Biochemist: The target is the Antitoxin SocA-like Panacea domain-containing protein from Gammaproteobacteria.

Target sequence: MLCNKCGCPVMYDALDVAYKILQLAKSKGIALSNLQLQKLVYISHGYMLGWKSKELVKDDIQAWKYGPVIHSIYNQFKEHGANKIPTDGIDNISIGVDFTEDELTCMNGVLDLYAKRTPESLITITHQENTPWDEIWNKQNGKASYFSKIPNHIIQNHYRKVVTDPSSVSGL

Starting nanobody, numbered sequentially along the chain: QLQLVESGGGLVQAGGSLRLSCTASGSTYDMGWFRQGPGKEREFVAYIDWSGGETYYADSVKGRFTISRDNAKNTLYLQMNSLKSEDTAVYYCAADYRGAYLLDVWGKGTRVTVSS

Co-folded model of the target and the binder:
Amino acid sequence: MLCNKCGCPVMYDALDVAYKILQLAKSKGIALSNLQLQKLVYISHGYMLGWKSKELVKDDIQAWKYGPVIHSIYNQFKEHGANKIPTDGIDNISIGVDFTEDELTCMNGVLDLYAKRTPESLITITHQENTPWDEIWNKQNGKASYFSKIPNHIIQNHYRKVVTDPSSVSGL
Amino acid sequence: QLQLVESGGGLVQAGGSLRLSCTASGSTYDMGWFRQGPGKEREFVAYIDWSGGETYYADSVKGRFTISRDNAKNTLYLQMNSLKSEDTAVYYCAADYRGAYLLDVWGKGTRVTVSS
């Protein structure tokens, strides 16, 4: 039987992942701003790449001044500015996909580790030297193109180290 | 709710100049200019931080365009010199309104057409 090249898993719309993370965060009593949600979806994508070689979201991840951003998530929640995204009725939103146990484990773990960090702390850890953002924004001059894509292979190479040798990395 | 209103677009011959303005209805943090040609994705043009001390430009406009801001007037500017036909686009202003660390408010755009 033909194997999908590179073990290509089912990739999700980033908004489906974002809504799931909001639902999971609500169940943990955690409210998130747009910026926090951006970083948590990116980090979840990174961990899935590093842990299982699986691209969680199909959307491009872009390098913005304050770290990785996924445009569809940014656009959906931008009206809230720096405020926490309201989650009234979030459990009633039908996410038209079923996440695997590995993906749910990943999203819950990312929430447990990073969801209570401030926006500033999340910016700082994504800006560390040799992170995927730093490579694109600083080393490849992505600031001249703003919105520059952070390729999945750069994210995966970094997150393999995050998963297997976390003491060797300073950021995400 | 913050409003951003761009102005200064129009028809100009190649090699000419235009100055775009974007007036915000209140104070903002970082701001930027973006543009979109027909059938193309919106692309970055120039960015300026809240203080005016840090600017970034797309390679395609570097040396020809200058971004600036006047915070007393809540106004962002884009001075466009040596215009080329490839600069033809709708130009959009964007701002970080409440310190979200994101450009979360956008204007409706002003059209610039560069004729040969």
């Amino acid at each position: 039987m033909l194997c999908n090249k590179c073990g290509c898993p089912v990739m999700y719309d980033a908004l489906d992942v974002a809504y799931k993370i909001l639902q999971l965060a609500k169940s943990k009593g955690i409210a998130l701003s747009n910026l926090q949600l951006q970083k948590l979806v990116y980090i979840s994508h990174g961990y899935m790449l590093g842990w299982k070689s699986k691209e969680l979201v199909k959307d491009d991840i872009q390098a913005w001044k304050y770290g990785p951003v996924i445009h569809s998530i940014y656009n959906q929640f931008k009206e809230h500015g720096a405020n926490k995204i309201p989650t009234d009725g979030i459990d009633n939103i039908s996410i038209g996909v079923d996440f695997t146990e590995d993906e749910l484990t990943c999203m819950n773990g990312v929430l447990d580790l990073y969801a209570k960090r401030t926006p500033e702390s999340l910016i700082t850890i994504t800006h560390q030297e040799n992170t995927p953002w730093d490579e694109i924004w600083n080393k490849q001059n992505g600031k001249a193109s703003y919105f520059s894509k952070i390729p999945n292979h750069i994210i995966q190479n970094h997150y393999r180290k995050v998963v297997t040798d976390p003491s060797s990395v300073s950021g995400l | 709710q913050l409003q951003l209103v761009e102005s200064g677009g129009g028809l100009v011959q190649a090699g000419g100049s235009l100055r775009l303005s974007c007036t915000a209805s209140g104070s903002t943090y970082d701001m930027g200019w973006f543009r979109q040609g027909p059938g193309k994705e919106r692309e970055f043009v120039a960015y300026i931080d809240w203080s005016g001390g840090e600017t970034y430009y797309a390679d395609s406009v570097k040396g020809r365009f200058t971004i600036s801001r006047d915070n007393a007037k809540n106004t962002l500017y884009l001075q466009m010199n040596s215009l080329k036909s490839e600069d033809t686009a709708v130009y959009y202003c964007a701002a970080d309104y409440r310190g979200a660390y994101l450009l979360d408010v956008w204007g409706k755009g002003t059209r610039v057409t560069v004729s040969s």

Structural biologist: All structures and binding outcomes here are computed predictions, not measurements.

Biochemist: The first variant changes binder tyrosine 47 to arginine and tyrosine 56 to alanine. Tyr47 rests against target Lys65 and Tyr146, and Tyr56 against target Lys143. Is the pair harmful or helpful?

Structural biologist: Harmful, the prediction suggests. No reliable pose emerges. Lost aromatic packing may be responsible, but neither edit can be singled out.

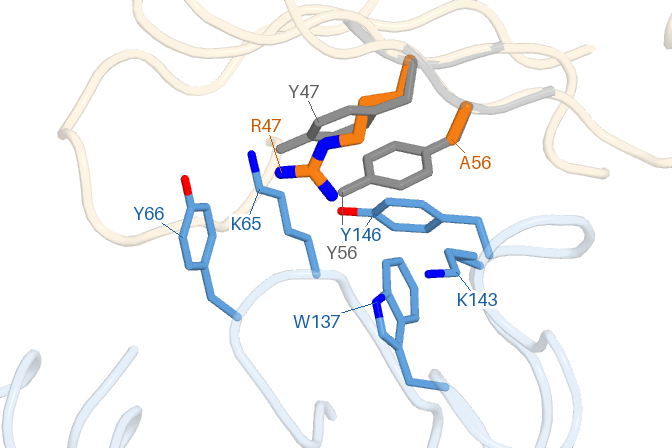
Tyrosine 47 to arginine and tyrosine 56 to alanine near target Lys65, Lys143 and Tyr146, with old side chains gray, new ones orange and target residues blue. The close-ups each come from a single predicted structure, whose polar contacts are dashed; only those that persist from model to model count as bonds in the text.

Biochemist: Binder Asp104 touches target Lys78. Does the aspartate 104 to glutamine variant bind less well than the running best?

Structural biologist: Yes, less well, as modelled. Glutamine touches target Lys78 and Gly81, but removing a negative charge beside lysine probably costs some attraction.

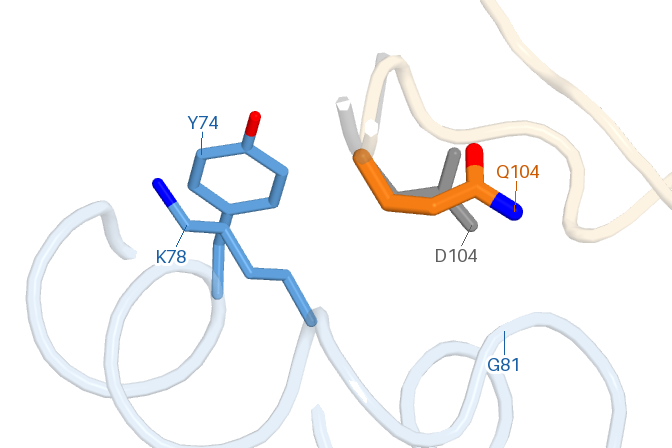
Aspartate 104 to glutamine, near target Tyr74, Lys78 and Gly81.

Biochemist: Binder Tyr101 contacts target Leu35, Tyr66, Pro119 and Ile123 and hydrogen-bonds to Glu120. Does tyrosine 101 to aspartate, with aspartate 104 to glycine beside target Lys78, lose or gain affinity?

Structural biologist: It loses a great deal of predicted affinity, and its placement is uncertain. Removing a well-embedded ring is a plausible cause, though both edits could contribute.

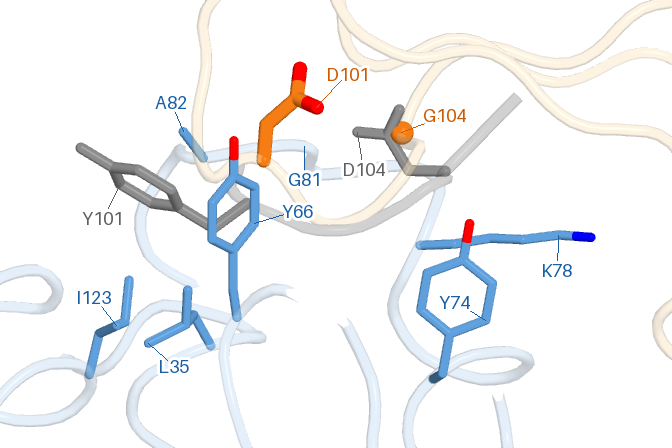
Tyrosine 101 to aspartate and aspartate 104 to glycine, near target Leu35, Tyr66, Lys78 and Ile123.

Biochemist: Binder Gly99 only grazes target Ala82. Is glycine 99 to asparagine deleterious to binding?

Structural biologist: No, it is predicted to be advantageous, and this becomes the running best. Asparagine also just grazes that alanine, so its own contacts explain little. Binder Leu103 now meets target Tyr146, perhaps because the loop settles differently.

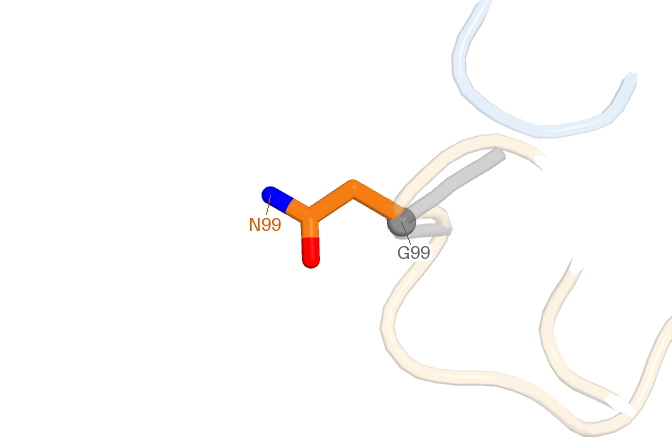
Glycine 99 to asparagine in the binder.

Biochemist: In this running best, binder Tyr56 touches target Lys65 and Lys143. Does tyrosine 56 to phenylalanine retain, exceed or fall short of its binding?

Structural biologist: It exceeds it in the prediction and is carried forward. The ring keeps both lysines and adds target Trp137 and Tyr146, while binder Asp30 settles against target Tyr66. Without its hydroxyl, the ring probably suits these aromatic neighbors better.

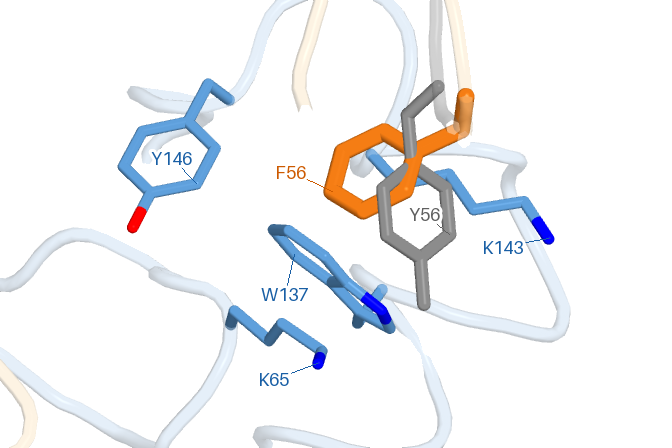
Tyrosine 56 to phenylalanine, among target Lys65, Trp137, Lys143 and Tyr146.

Biochemist: Binder Asp30 forms a salt bridge with target Lys65 and a hydrogen bond with Tyr66. Is aspartate 30 to serine harmful or helpful?

Structural biologist: Harmful to predicted binding. Serine only brushes target Tyr66, and binder Tyr47 trades its contact with target Tyr146 for a hydrogen bond to that Tyr66. The lost charge pair is the likely cost.

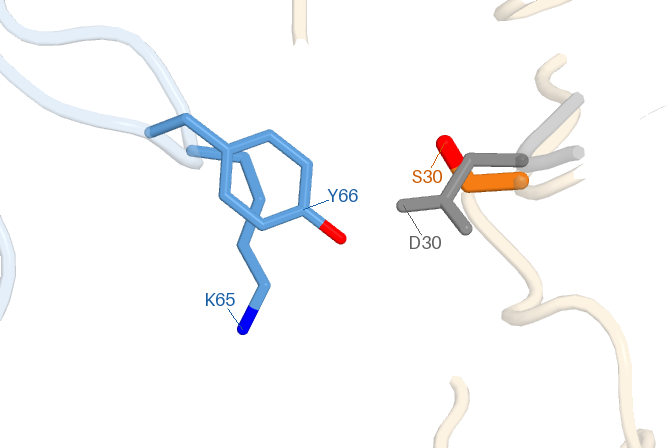
Aspartate 30 to serine, beside target Lys65 and Tyr66.

Biochemist: Binder Glu54 also forms a salt bridge with target Lys65. Does the glutamate 54 to phenylalanine variant bind less well than the running best?

Structural biologist: Yes, far less well, by prediction. The ring lies against the lysine but cannot balance its charge, which probably explains the drop. Binder Asp30 also loses its packing against target Tyr66.

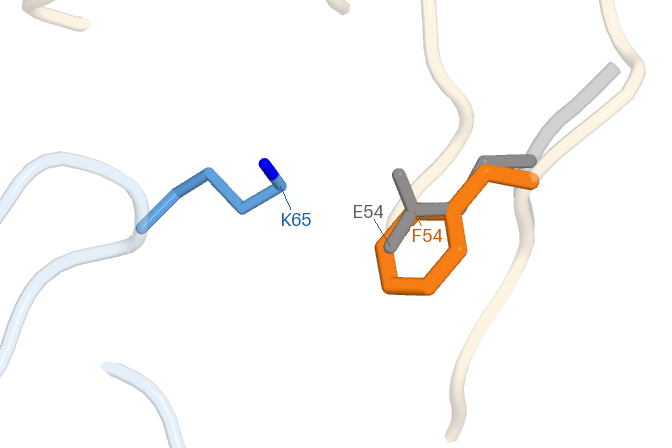
Glutamate 54 to phenylalanine, beside target Lys65.

Biochemist: Binder Phe56 contacts target Lys65, Trp137, Lys143 and Tyr146, while binder Leu102 contacts target Asn34, Trp64 and Tyr74. Tell me whether phenylalanine 56 to tyrosine with leucine 102 to phenylalanine loses or gains affinity.

Structural biologist: It loses predicted affinity. Phe102 adds target Leu35, Gln38 and Val69, but Tyr56 leaves target Tyr146, and binder Tyr101 leaves target Pro119. Tyrosine already fared worse at 56, so the effect of Phe102 itself is unclear.

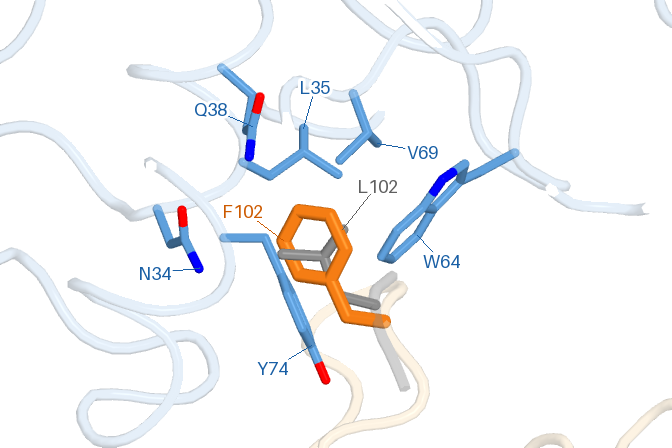
Leucine 102 to phenylalanine, among target Asn34, Leu35, Gln38, Trp64, Val69 and Tyr74.

Biochemist: Binder Ala100 sits against target Gly81 and Ala82. Is alanine 100 to glycine deleterious?

Structural biologist: Yes, severely so in the prediction. Glycine only skims those residues and target Leu35, although binder Arg98 now reaches target Gly81. Losing the methyl group may both loosen the fit and make the loop more flexible.

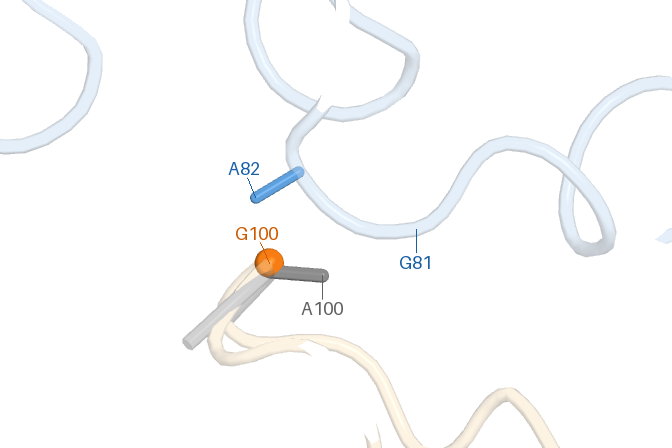
Alanine 100 to glycine, beside target Gly81 and Ala82.

Biochemist: The backbone of binder Leu103 hydrogen-bonds to target Tyr74. Does leucine 103 to lysine retain, exceed or fall short of the running best's binding?

Structural biologist: It falls far short, as computed. Lysine touches target Lys78 and forms a salt bridge with Glu79, but the pose shifts. Binder Arg98 and Asn99 gain contacts, while binder Asp30 loses target Tyr66 and binder Phe34 loses target Phe147. The new charge pair apparently cannot repay that disruption.

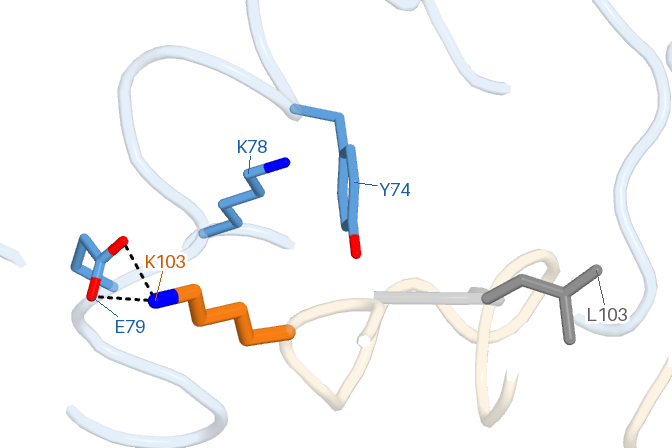
Leucine 103 to lysine, near target Tyr74, Lys78 and Glu79.

Biochemist: Binder Tyr47 lies against target Lys65 and Tyr146. Is tyrosine 47 to leucine harmful or helpful?

Structural biologist: Very harmful, according to the prediction. Leucine keeps only Tyr146. Binder Glu54 loses its salt bridge, and binder Asp30 and Phe56 lose packing against target Tyr66 and Tyr146, respectively. The ring may hold target Lys65 in place and organize its surroundings.

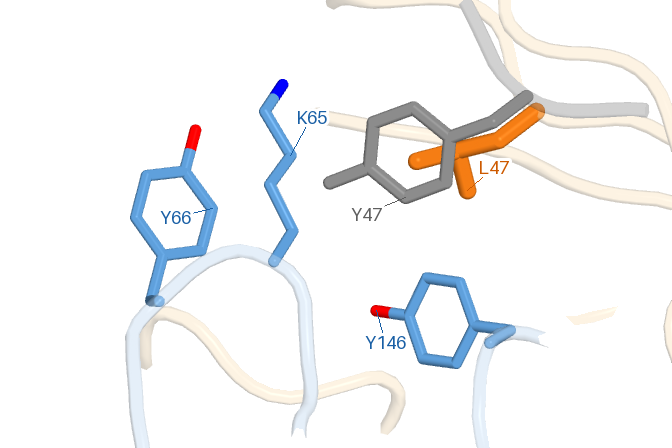
Tyrosine 47 to leucine, near target Lys65, Tyr66 and Tyr146.

Biochemist: Binder Arg98 makes only glancing contact with target Ala82 and Asn83. Does the arginine 98 to glycine variant bind less well than the running best?

Structural biologist: Yes, it is expected to bind far less well. Glycine has no consistent contact with the target. Such faint lost contacts don't explain the result; a floppier loop might.

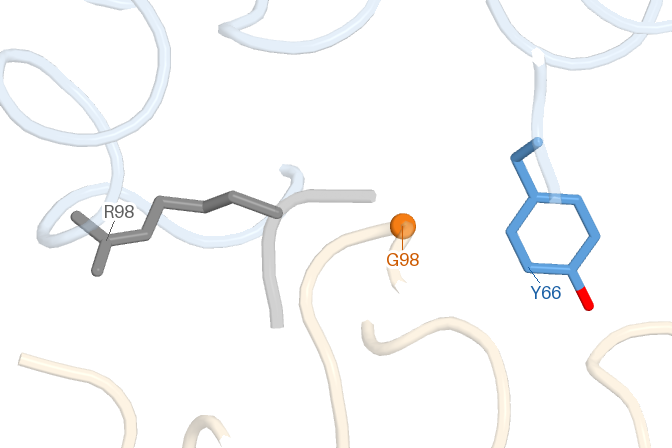
Arginine 98 to glycine, with target Tyr66.

Biochemist: Binder Asp49 brushes target Lys65, and binder Phe56 touches that lysine plus target Trp137, Lys143 and Tyr146. Does aspartate 49 to isoleucine with phenylalanine 56 to arginine lose or gain affinity?

Structural biologist: Predicted affinity drops sharply, with no dependable pose. An acid removed and a positive charge added near lysines could cause repulsion, but the edits cannot be separated.

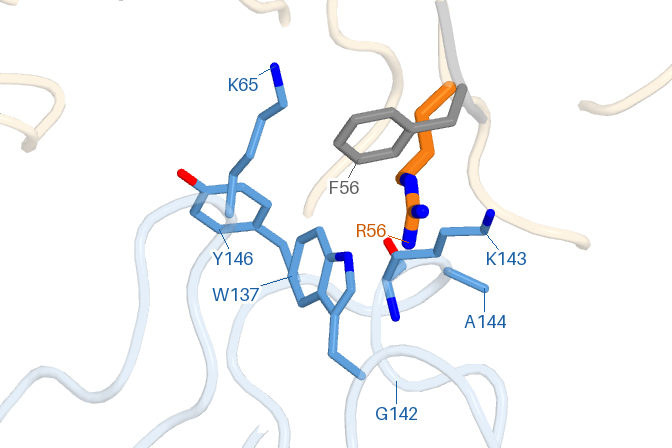
Phenylalanine 56 to arginine, near target Lys65, Trp137, Lys143 and Tyr146.

Biochemist: Back to binder Asp30, which pairs with target Lys65 and hydrogen-bonds to Tyr66. Is aspartate 30 to tryptophan deleterious?

Structural biologist: Yes, strongly deleterious to modelled binding, and the binder cannot be placed with confidence. As with serine the charge is gone, and the bulky ring may also crowd the site.

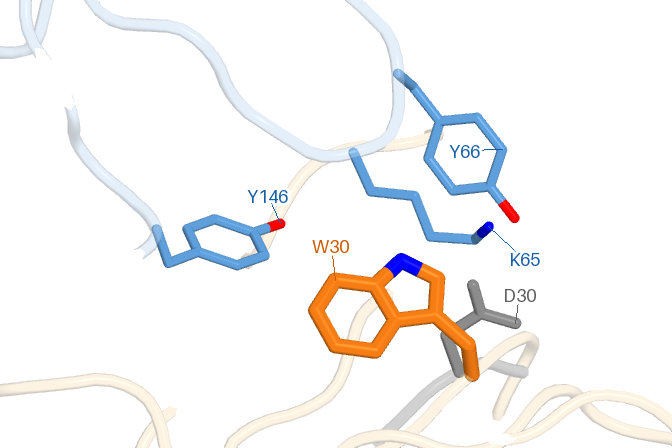
Aspartate 30 to tryptophan, near target Lys65, Tyr66 and Tyr146.

Biochemist: Binder Arg98 grazes target Ala82 and Asn83, and binder Ala100 rests on target Gly81 and Ala82. Does arginine 98 to lysine with alanine 100 to serine retain, exceed or fall short of the running best's binding?

Structural biologist: It exceeds it, by prediction, and both edits are kept. Lys98 brushes target Ala82, and Ser100 keeps alanine's partners. These similar contacts don't explain the gain, and neither edit can take the credit alone.

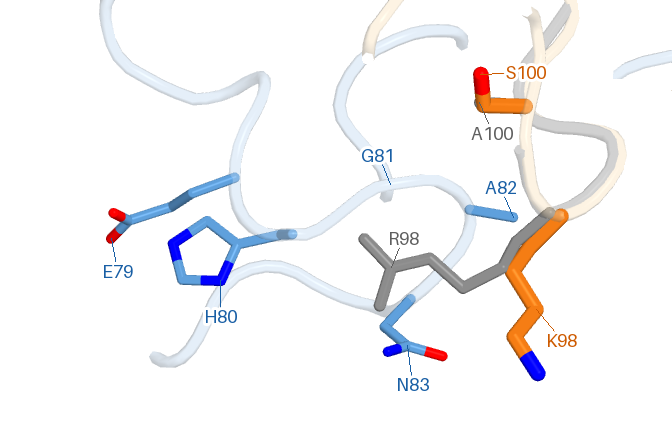
Arginine 98 to lysine and alanine 100 to serine, near target Gly81, Ala82 and Asn83.

Biochemist: Binder Phe56 now touches target Trp137, Lys143 and Tyr146. Is phenylalanine 56 to tyrosine, on its own, harmful or helpful?

Structural biologist: Harmful, as modelled, so phenylalanine stays. Tyrosine touches target Lys65 and Lys143 but loses both aromatic partners, again suggesting that the hydroxyl keeps the ring from seating against target Tyr146.

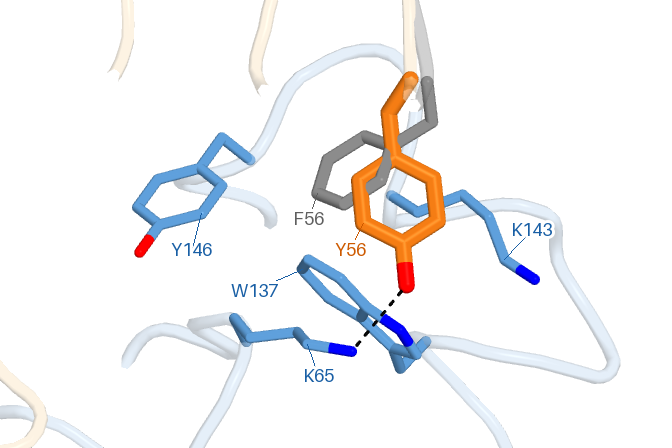
Phenylalanine 56 to tyrosine, among target Lys65, Trp137, Lys143 and Tyr146.

Biochemist: Which design is best overall?

Structural biologist: The one combining tyrosine 56 to phenylalanine, arginine 98 to lysine, glycine 99 to asparagine and alanine 100 to serine. It is predicted to bind far better than the start, with a confidently modelled interface.

Its sequence is: QLQLVESGGGLVQAGGSLRLSCTASGSTYDMGWFRQGPGKEREFVAYIDWSGGETFYADSVKGRFTISRDNAKNTLYLQMNSLKSEDTAVYYCAADYKNSYLLDVWGKGTRVTVSS

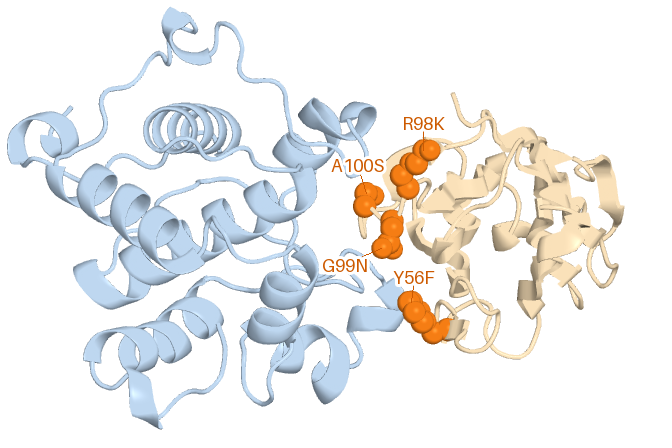
The whole final complex, with the target pale blue, the binder pale orange and side chains that differ from the start as orange spheres.

Biochemist: What does this target want from a binder?

Structural biologist: The predictions favor acidic side chains at binder positions 30 and 54 to pair with target Lys65, and tyrosine at 47 alongside. They favor phenylalanine at 56, joining binder Phe34, Phe44 and Tyr47 around target Tyr146.

In the binder's long loop, the best model has Tyr101 against target Leu35, Tyr66 and the stretch from Pro119 to Ile123, and Leu102 against target Trp64 and Tyr74. Binder Trp106 and the Leu103 backbone hydrogen-bond to that Tyr74. The predictions also prefer asparagine at 99, lysine at 98 together with serine at 100, and aspartate over glutamine at 104.

They disfavor glycine at 98 through 100, lysine at 103, a nonaromatic residue at 47, a ring hydroxyl at 56, and loss of either acid paired with target Lys65.